# Mutating a minibinder against pseudoazurin

The binder covers a largely hydrophobic, methionine-rich patch of bacterial pseudoazurin, built mostly from loops and short helical segments. All structures and effects described here come from computational prediction, not measurement.

Target sequence: MNKIFVFVSFFALITSPVAHSAEYTVDAVTTGANGEMMVFNPGYLKVEVGDTVTFKPSDASHNAESFVSPSAESAFITGMGETATITFSQEGVYLYKCTPHFVLGMVGVIQVGKAVNRDDAIARWKPMEPTVAMNQERMKSYLDQVQ

Starting binder, 88 residues: SPGDSEPERNRKARQALDFYTTDAAFFRAAFDADPGKINLRKAEGFLLWLLIKLRRANAYFGKYSPEIAAVSAKIREFIADVRAQMAQ

Folding the sequences together gives this model.
């Protein structure tokens, strides 16, 4: 019941009897699965309001910095090489990067609840895509997963 | 930093050198595989930025570092190849 009803809550079943946040991990890695380089794993992550995400860098060269968020108050940045936990309290789509590796296409997407700012996030990404030197299609592939 | 011992400064400088060397090597491999998938103007800018970062890392090794010089020379060669590709 406990572990299965987390899935049932995602499918709009009756409210969970246990009121606690879910915890997720995003790895920031130089080398990922299938030969991908400079990648967040997972690159797209859907969470609910109140959930936490721990950003776990593989080495001191990675961080996570939001550049699109539902509000200025919801923006985040982690330290270089810092394992850091962010609590997401505002609904919407967050676009983020590894600060020094943005030009290499090291980007990710977190969706918190409803994607209330999806069109804005897409519109803000469009002019940024050509400023990335490689992996330019990566952000689009993650944004396509936004529900 | 001012608080670091000399062995600690050397360790931090070596770590930075390793990261910038890895970044340049990864980018070089991608460029060699398919330069048509690279925004060449942005590639040039990033490689120039790496040279600035390597100059800063050299401050932790002292006035001269053979490893910094070697990596910087490879990055300058890569910049030349990017510029040559842009001229095509």
């Amino acid at each position: 019941m406990n572990k299965i009803f987390v899935f049932v809550s995602f499918f709009a079943l009756i409210t969970s009897p246990v009121a606690h946040s879910a915890e997720y991990t995003v790895d920031a890695v130089t080398t990922g699965a299938n030969g991908e380089m400079m990648v967040f794993n997972p690159g797209y992550l859907k969470v609910e309001v109140g959930d936490t995400v721990t950003f776990k860098p593989s080495d001191a060269s990675h961080n996570a910095e939001s550049f699109v968020s539902p509000s200025a108050e919801s923006a985040f940045i982690t330290g270089m090489g810092e394992t850091a936990t962010i609590t997401f309290s505002q609904e919407g789509v967050y676009l983020y990067k590894c600060t020094p590796h943005f030009v290499l296409g090291m980007v990710g997407v977190i969706q918190v609840g409803k994607a209330v700012n999806r069109d804005d996030a897409i519109a803000r990404w469009k002019p940024m895509e050509p400023t990335v030197a490689m992996n330019q299609e990566r952000m689009k592939s993650y944004l396509d997963q936004v529900q | 930093s001012p608080g670091d011992s000399e062995p600690e400064r050397n360790r931090k400088a070596r770590q930075a050198l390793d990261f910038y060397t890895t970044d340049a090597a990864f980018f070089r491999a991608a460029f060699d595989a398919d330069p048509g998938k690279i925004n060449l103007r942005k590639a040039e800018g990033f490689l120039l930025w790496l040279l600035i970062k390597l100059r800063r890392a050299n401050a932790y090794f002292g006035k001269y570092s053979p490893e910094i010089a070697a990596v910087s020379a490879k990055i300058r060669e890569f910049i030349a190849d990017v510029r040559a590709q842009m001229a095509q």

At the start, the binder's first helix presents Phe19, Asp23, Phe26, Phe27 and Ala30, the following loop adds Asn39, and the second helix supplies Lys42 and Phe46. Each mutant is made from, and compared with, the template, meaning the best design so far.

## K37Q

K37Q: a much worse binder, by prediction. Binder loop residue Lys37 only grazes target Ala133, Met134 and Gln136, yet the mutant cannot be placed reliably. The lost charge may matter, but such light contacts do not explain the drop.

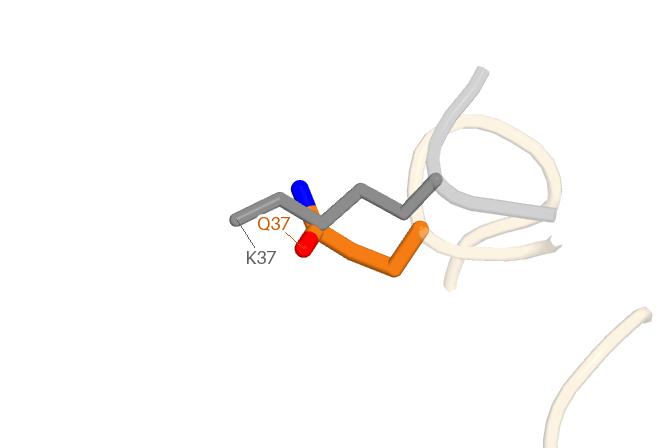
K37Q, with the old side chain gray and the new one orange; target residues, blue in close-ups, are too distant to appear here. Dashes in these pictures mark polar contacts in a single prediction; only those that persist from model to model count as bonds in the text.

## D23I

In terms of binding the target, D23I is predicted to leave the binder far inferior to the template. Isoleucine cannot make the hydrogen bond from binder Asp23 to target His101, and no dependable pose emerges, suggesting that this polar contact is an anchor.

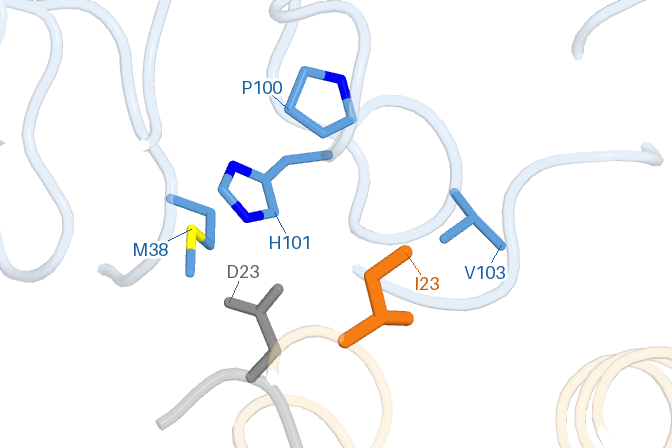
D23I with target Met38, Pro100, His101 and Val103.

## F27L

For F27L, predicted binding is much higher. Binder Phe27 lies against target Leu104, Ala133 and Met134, and leucine keeps Leu104 and Met134. A smaller aliphatic side chain probably fits this hydrophobic spot better. The mutant becomes the template.

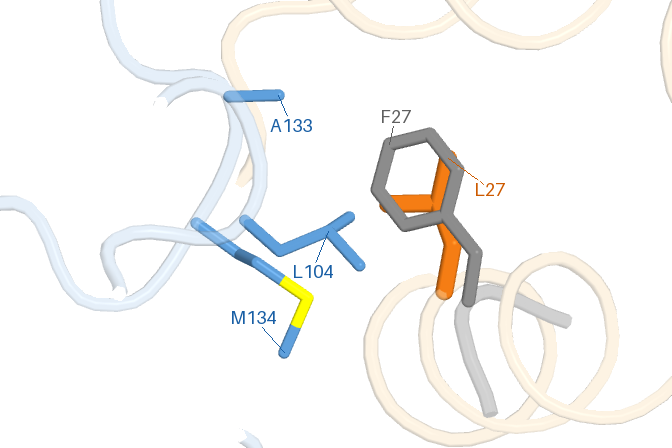
F27L with target Leu104, Ala133 and Met134.

## F19L and I38V

F19L with I38V: a much worse predicted binder. In the template, Phe19 covers target Asp59, Ala60 and Ser61, whereas leucine reaches only Ser61. Binder Val38 still brushes target Ala133 but no longer Met134. Either mutation could be responsible.

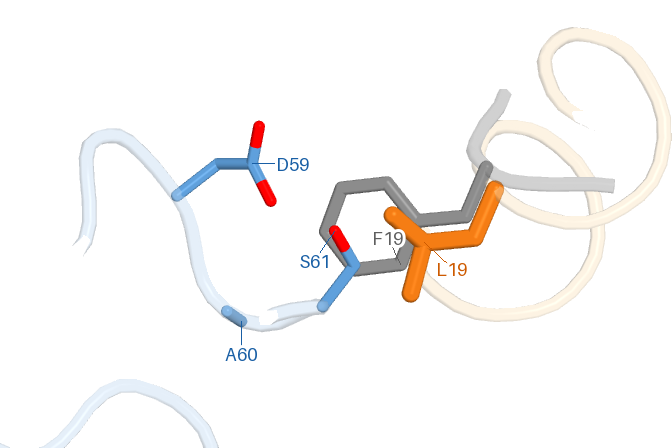
F19L with target Asp59, Ala60 and Ser61.

## F19H and I38R

F19H with I38R is expected to make binding far inferior to the template's. Both put polar groups where hydrophobic ones met the target, near its Ala60 and Ala133 respectively. The mutant has no trustworthy pose, and the two effects cannot be separated.

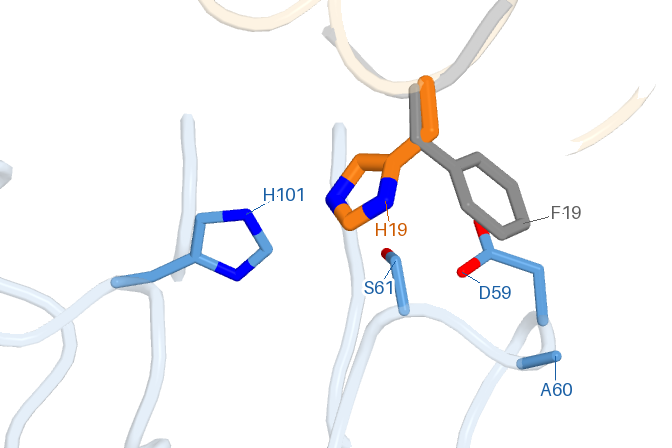
F19H laid onto the template's pose, with target Asp59, Ala60, Ser61 and His101.

## F19A

For F19A, computed binding is lower. Alanine only skims target Ser61, where the ring spans Asp59 to Ser61. Packing on this loop appears useful in the current template.

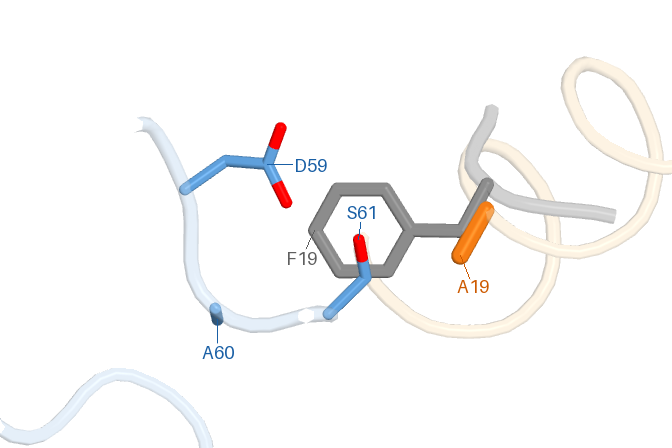
F19A with target Asp59, Ala60 and Ser61.

## D23Q

D23Q: a much worse binder, as modelled. Binder Asp23 hydrogen-bonds to target His101 and rests against Leu104, while the glutamine mutant finds no reliable placement. Polarity alone seems insufficient.

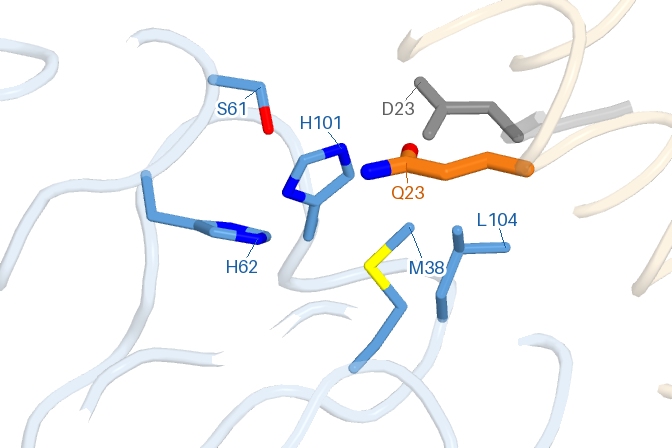
D23Q laid onto the template's pose, with target Met38, His62, His101 and Leu104.

## F26V

In predicted binding, F26V makes the binder superior to the template. Valine keeps target Met37 and Met38 and trades Thr30 for Met134. Binder Ile38 also settles against Met134, while binder Asp23 leaves target Leu104. A compact side chain may nest better among the methionines. F26V is carried forward with F27L.

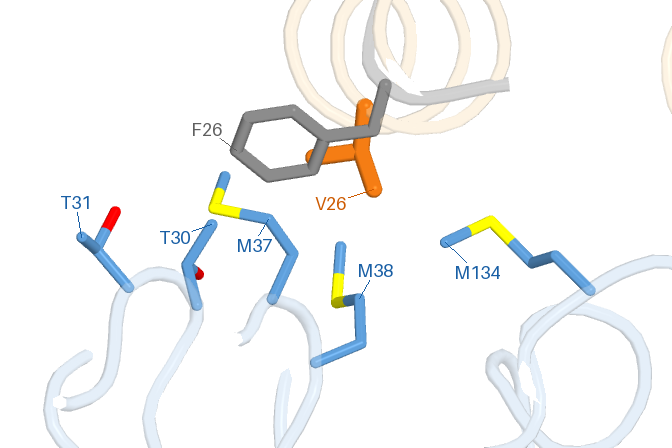
F26V with target Thr30, Met37, Met38 and Met134.

## K42P

For K42P, predicted binding is steady. Proline keeps target Thr131 and Ala133 and adds Val132. Binder Asn39 moves its hydrogen bond from the backbone of target Pro130 to that of Val132, and binder Ile38 loses target Met134. Gains and losses may cancel, and the template stays.

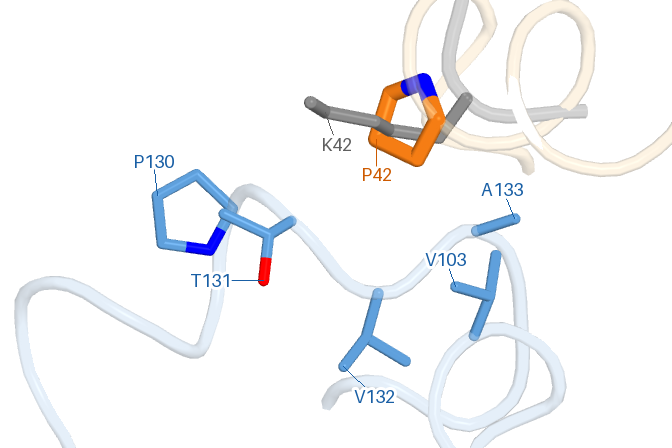
K42P with target Pro130, Thr131, Val132 and Ala133.

## D23N

D23N: a much worse binder in the prediction. The hydrogen bond to target His101 survives, binder Phe19 swaps target Ala60 for Pro100, and binder Ile38 loses target Met134. Asparagine is nearly aspartate's shape but neutral, so the negative charge probably matters.

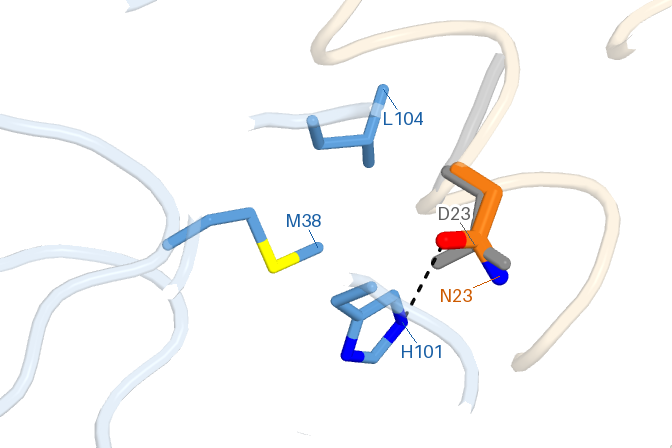
D23N with target Met38, His101 and Leu104.

## F19N and N39W

F19N with N39W leaves modelled binding far inferior to the template's. Binder Asn19 hydrogen-bonds to target Asp59 but loses Ala60. Binder Trp39 lies across target Thr131 to Ala133, without the former hydrogen bonds to the target backbone. The pose shifts, separating binder Val26 from target Met37 and Met38, and binder Leu27 from target Met134. That lost packing may explain the drop, though neither mutation is isolated.

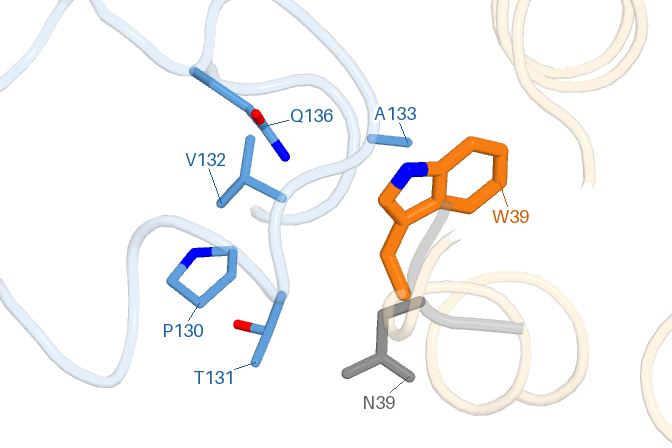
N39W, with the old binder laid onto the new pose, beside target Pro130 to Ala133 and Gln136.

## K42P and F61S

For K42P with F61S, computed binding is higher. The contact changes of K42P recur, and binder Trp49 now meets target Pro100. Since K42P alone is neutral, the gain seems to need F61S, by itself or with the proline. Binder loop position 61 makes no stable target contact before or after, so the mechanism is unclear. Both mutations enter the template.

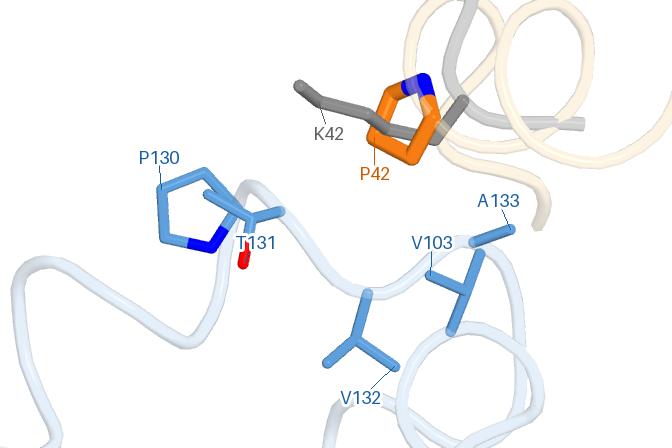
K42P with target Val103 and Pro130 to Ala133.

## F46I

F46I: no appreciable change in predicted binding. Isoleucine covers target Val103 and Leu104 as phenylalanine does, suggesting that a ring is unnecessary. Binder Asp23 gains target Leu104, and binder Trp49 loses target Pro100. The template keeps Phe46.

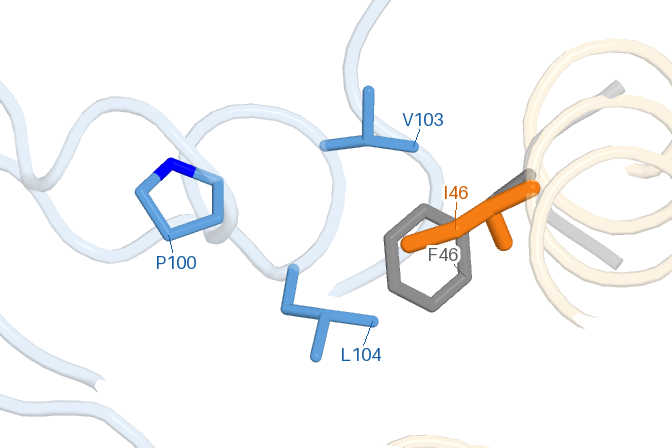
F46I with target Pro100, Val103 and Leu104.

## D23Q on the current template

In terms of binding the target, D23Q is predicted to make the binder inferior to this template too. Glutamine now hydrogen-bonds to target His101 and presses against it and Leu104, while binder Trp49 loses target Pro100. Extra packing apparently cannot replace the carboxylate.

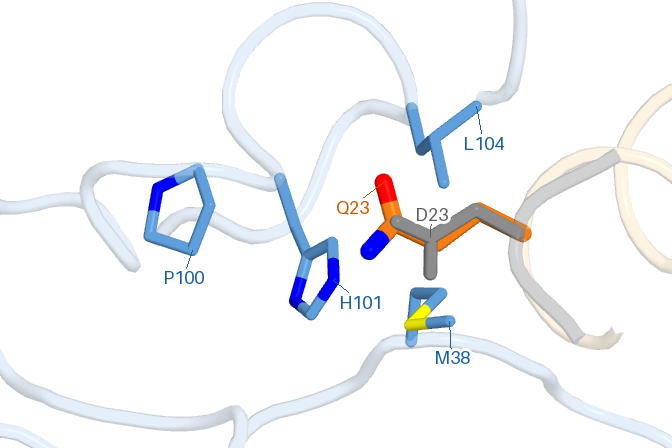
D23Q with target Met38, Pro100, His101 and Leu104.

## D23T

For D23T, expected binding is much lower. Threonine also keeps the hydrogen bond to target His101 and adds packing there and on Leu104. Binder Asn39 gains a hydrogen bond to target Gln136, and binder Trp49 leaves target Pro100. The missing charge is again a likely cause.

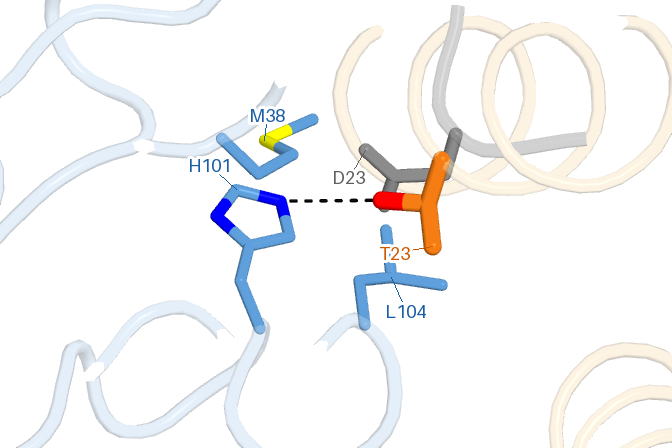
D23T with target Met38, His101 and Leu104.

## L27W

L27W: a worse predicted binder. Leucine sits snugly against target Leu104 and Met134, whereas tryptophan only grazes them, although binder Asn39 gains a hydrogen bond to target Gln136. As with phenylalanine, a bulky ring seems a poorer fit.

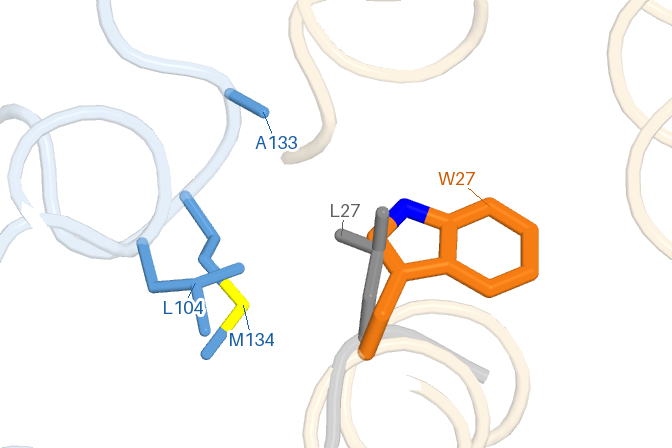
L27W with target Leu104, Ala133 and Met134.

## F19A and A69D

F19A with A69D puts computed binding on par with the template's. Binder Ala19 loses target Ala60 and merely brushes Ser61, while position 69, in the binder's third helix, has no lasting target contact either way. F19A alone is harmful in an earlier template, so A69D or the intervening mutations may compensate, but the contacts do not show how. Neither mutation is kept.

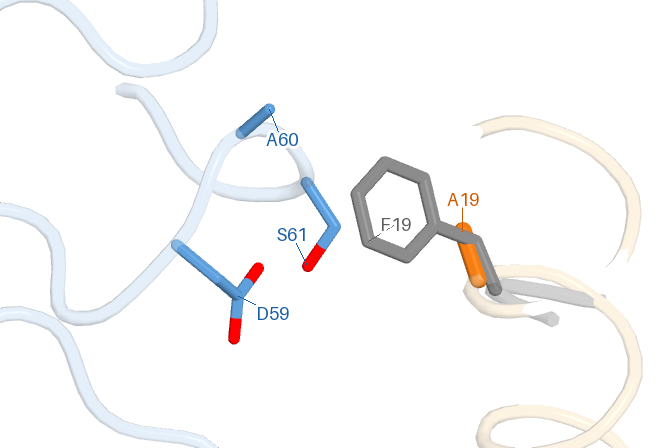
F19A beside target Asp59, Ala60 and Ser61.

## W49T

For W49T, modelled binding is steady. Threonine gives up the tryptophan's contact with target Pro100, which therefore seems to contribute little. The template is unchanged.

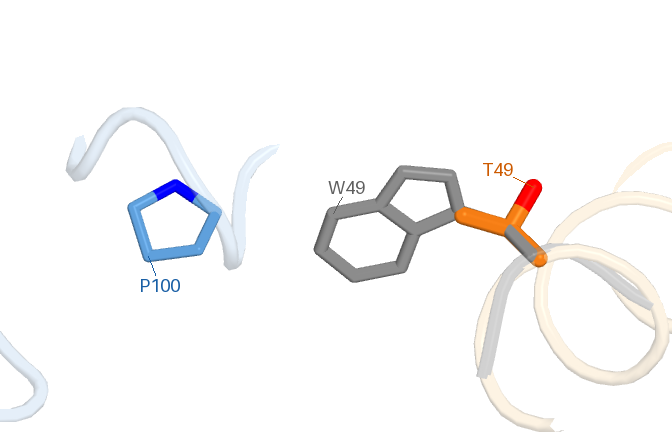
W49T with target Pro100.

## The resulting design

The best design carries F26V, F27L, K42P and F61S. It has a confidently modelled interface and is predicted to bind far better than the start.

Final sequence: SPGDSEPERNRKARQALDFYTTDAAVLRAAFDADPGKINLRPAEGFLLWLLIKLRRANAYSGKYSPEIAAVSAKIREFIADVRAQMAQ

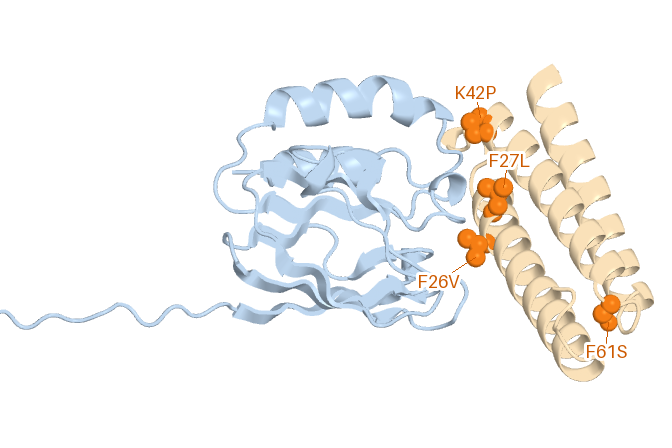
The final complex, with the target pale blue, the binder pale orange and side chains that differ from the start as orange spheres.

## What pseudoazurin wants from a binder

The predictions most consistently favor aspartate at binder position 23, facing target His101. Isoleucine, asparagine, glutamine and threonine all fare worse, even when the hydrogen bond remains.

Beside it, they favor modest aliphatic side chains over aromatic ones: binder Val26 among target Met37, Met38 and Met134, and binder Leu27 against target Leu104 and Met134. Binder position 46 accepts phenylalanine or isoleucine over target Val103 and Leu104. Binder Phe19 is the safest choice against target Ala60 and Ser61, though its value appears to depend on context.

In the binder's loops, the predictions favor keeping Lys37 and, less certainly, Ile38 and Asn39, the latter hydrogen-bonded to the target backbone. Those two are changed only in double mutants. Binder Ser61 is favored alongside Pro42 for reasons that remain unclear, while Trp49 looks dispensable. The main things to avoid are a neutral residue at binder position 23 and bulky rings at 26 and 27.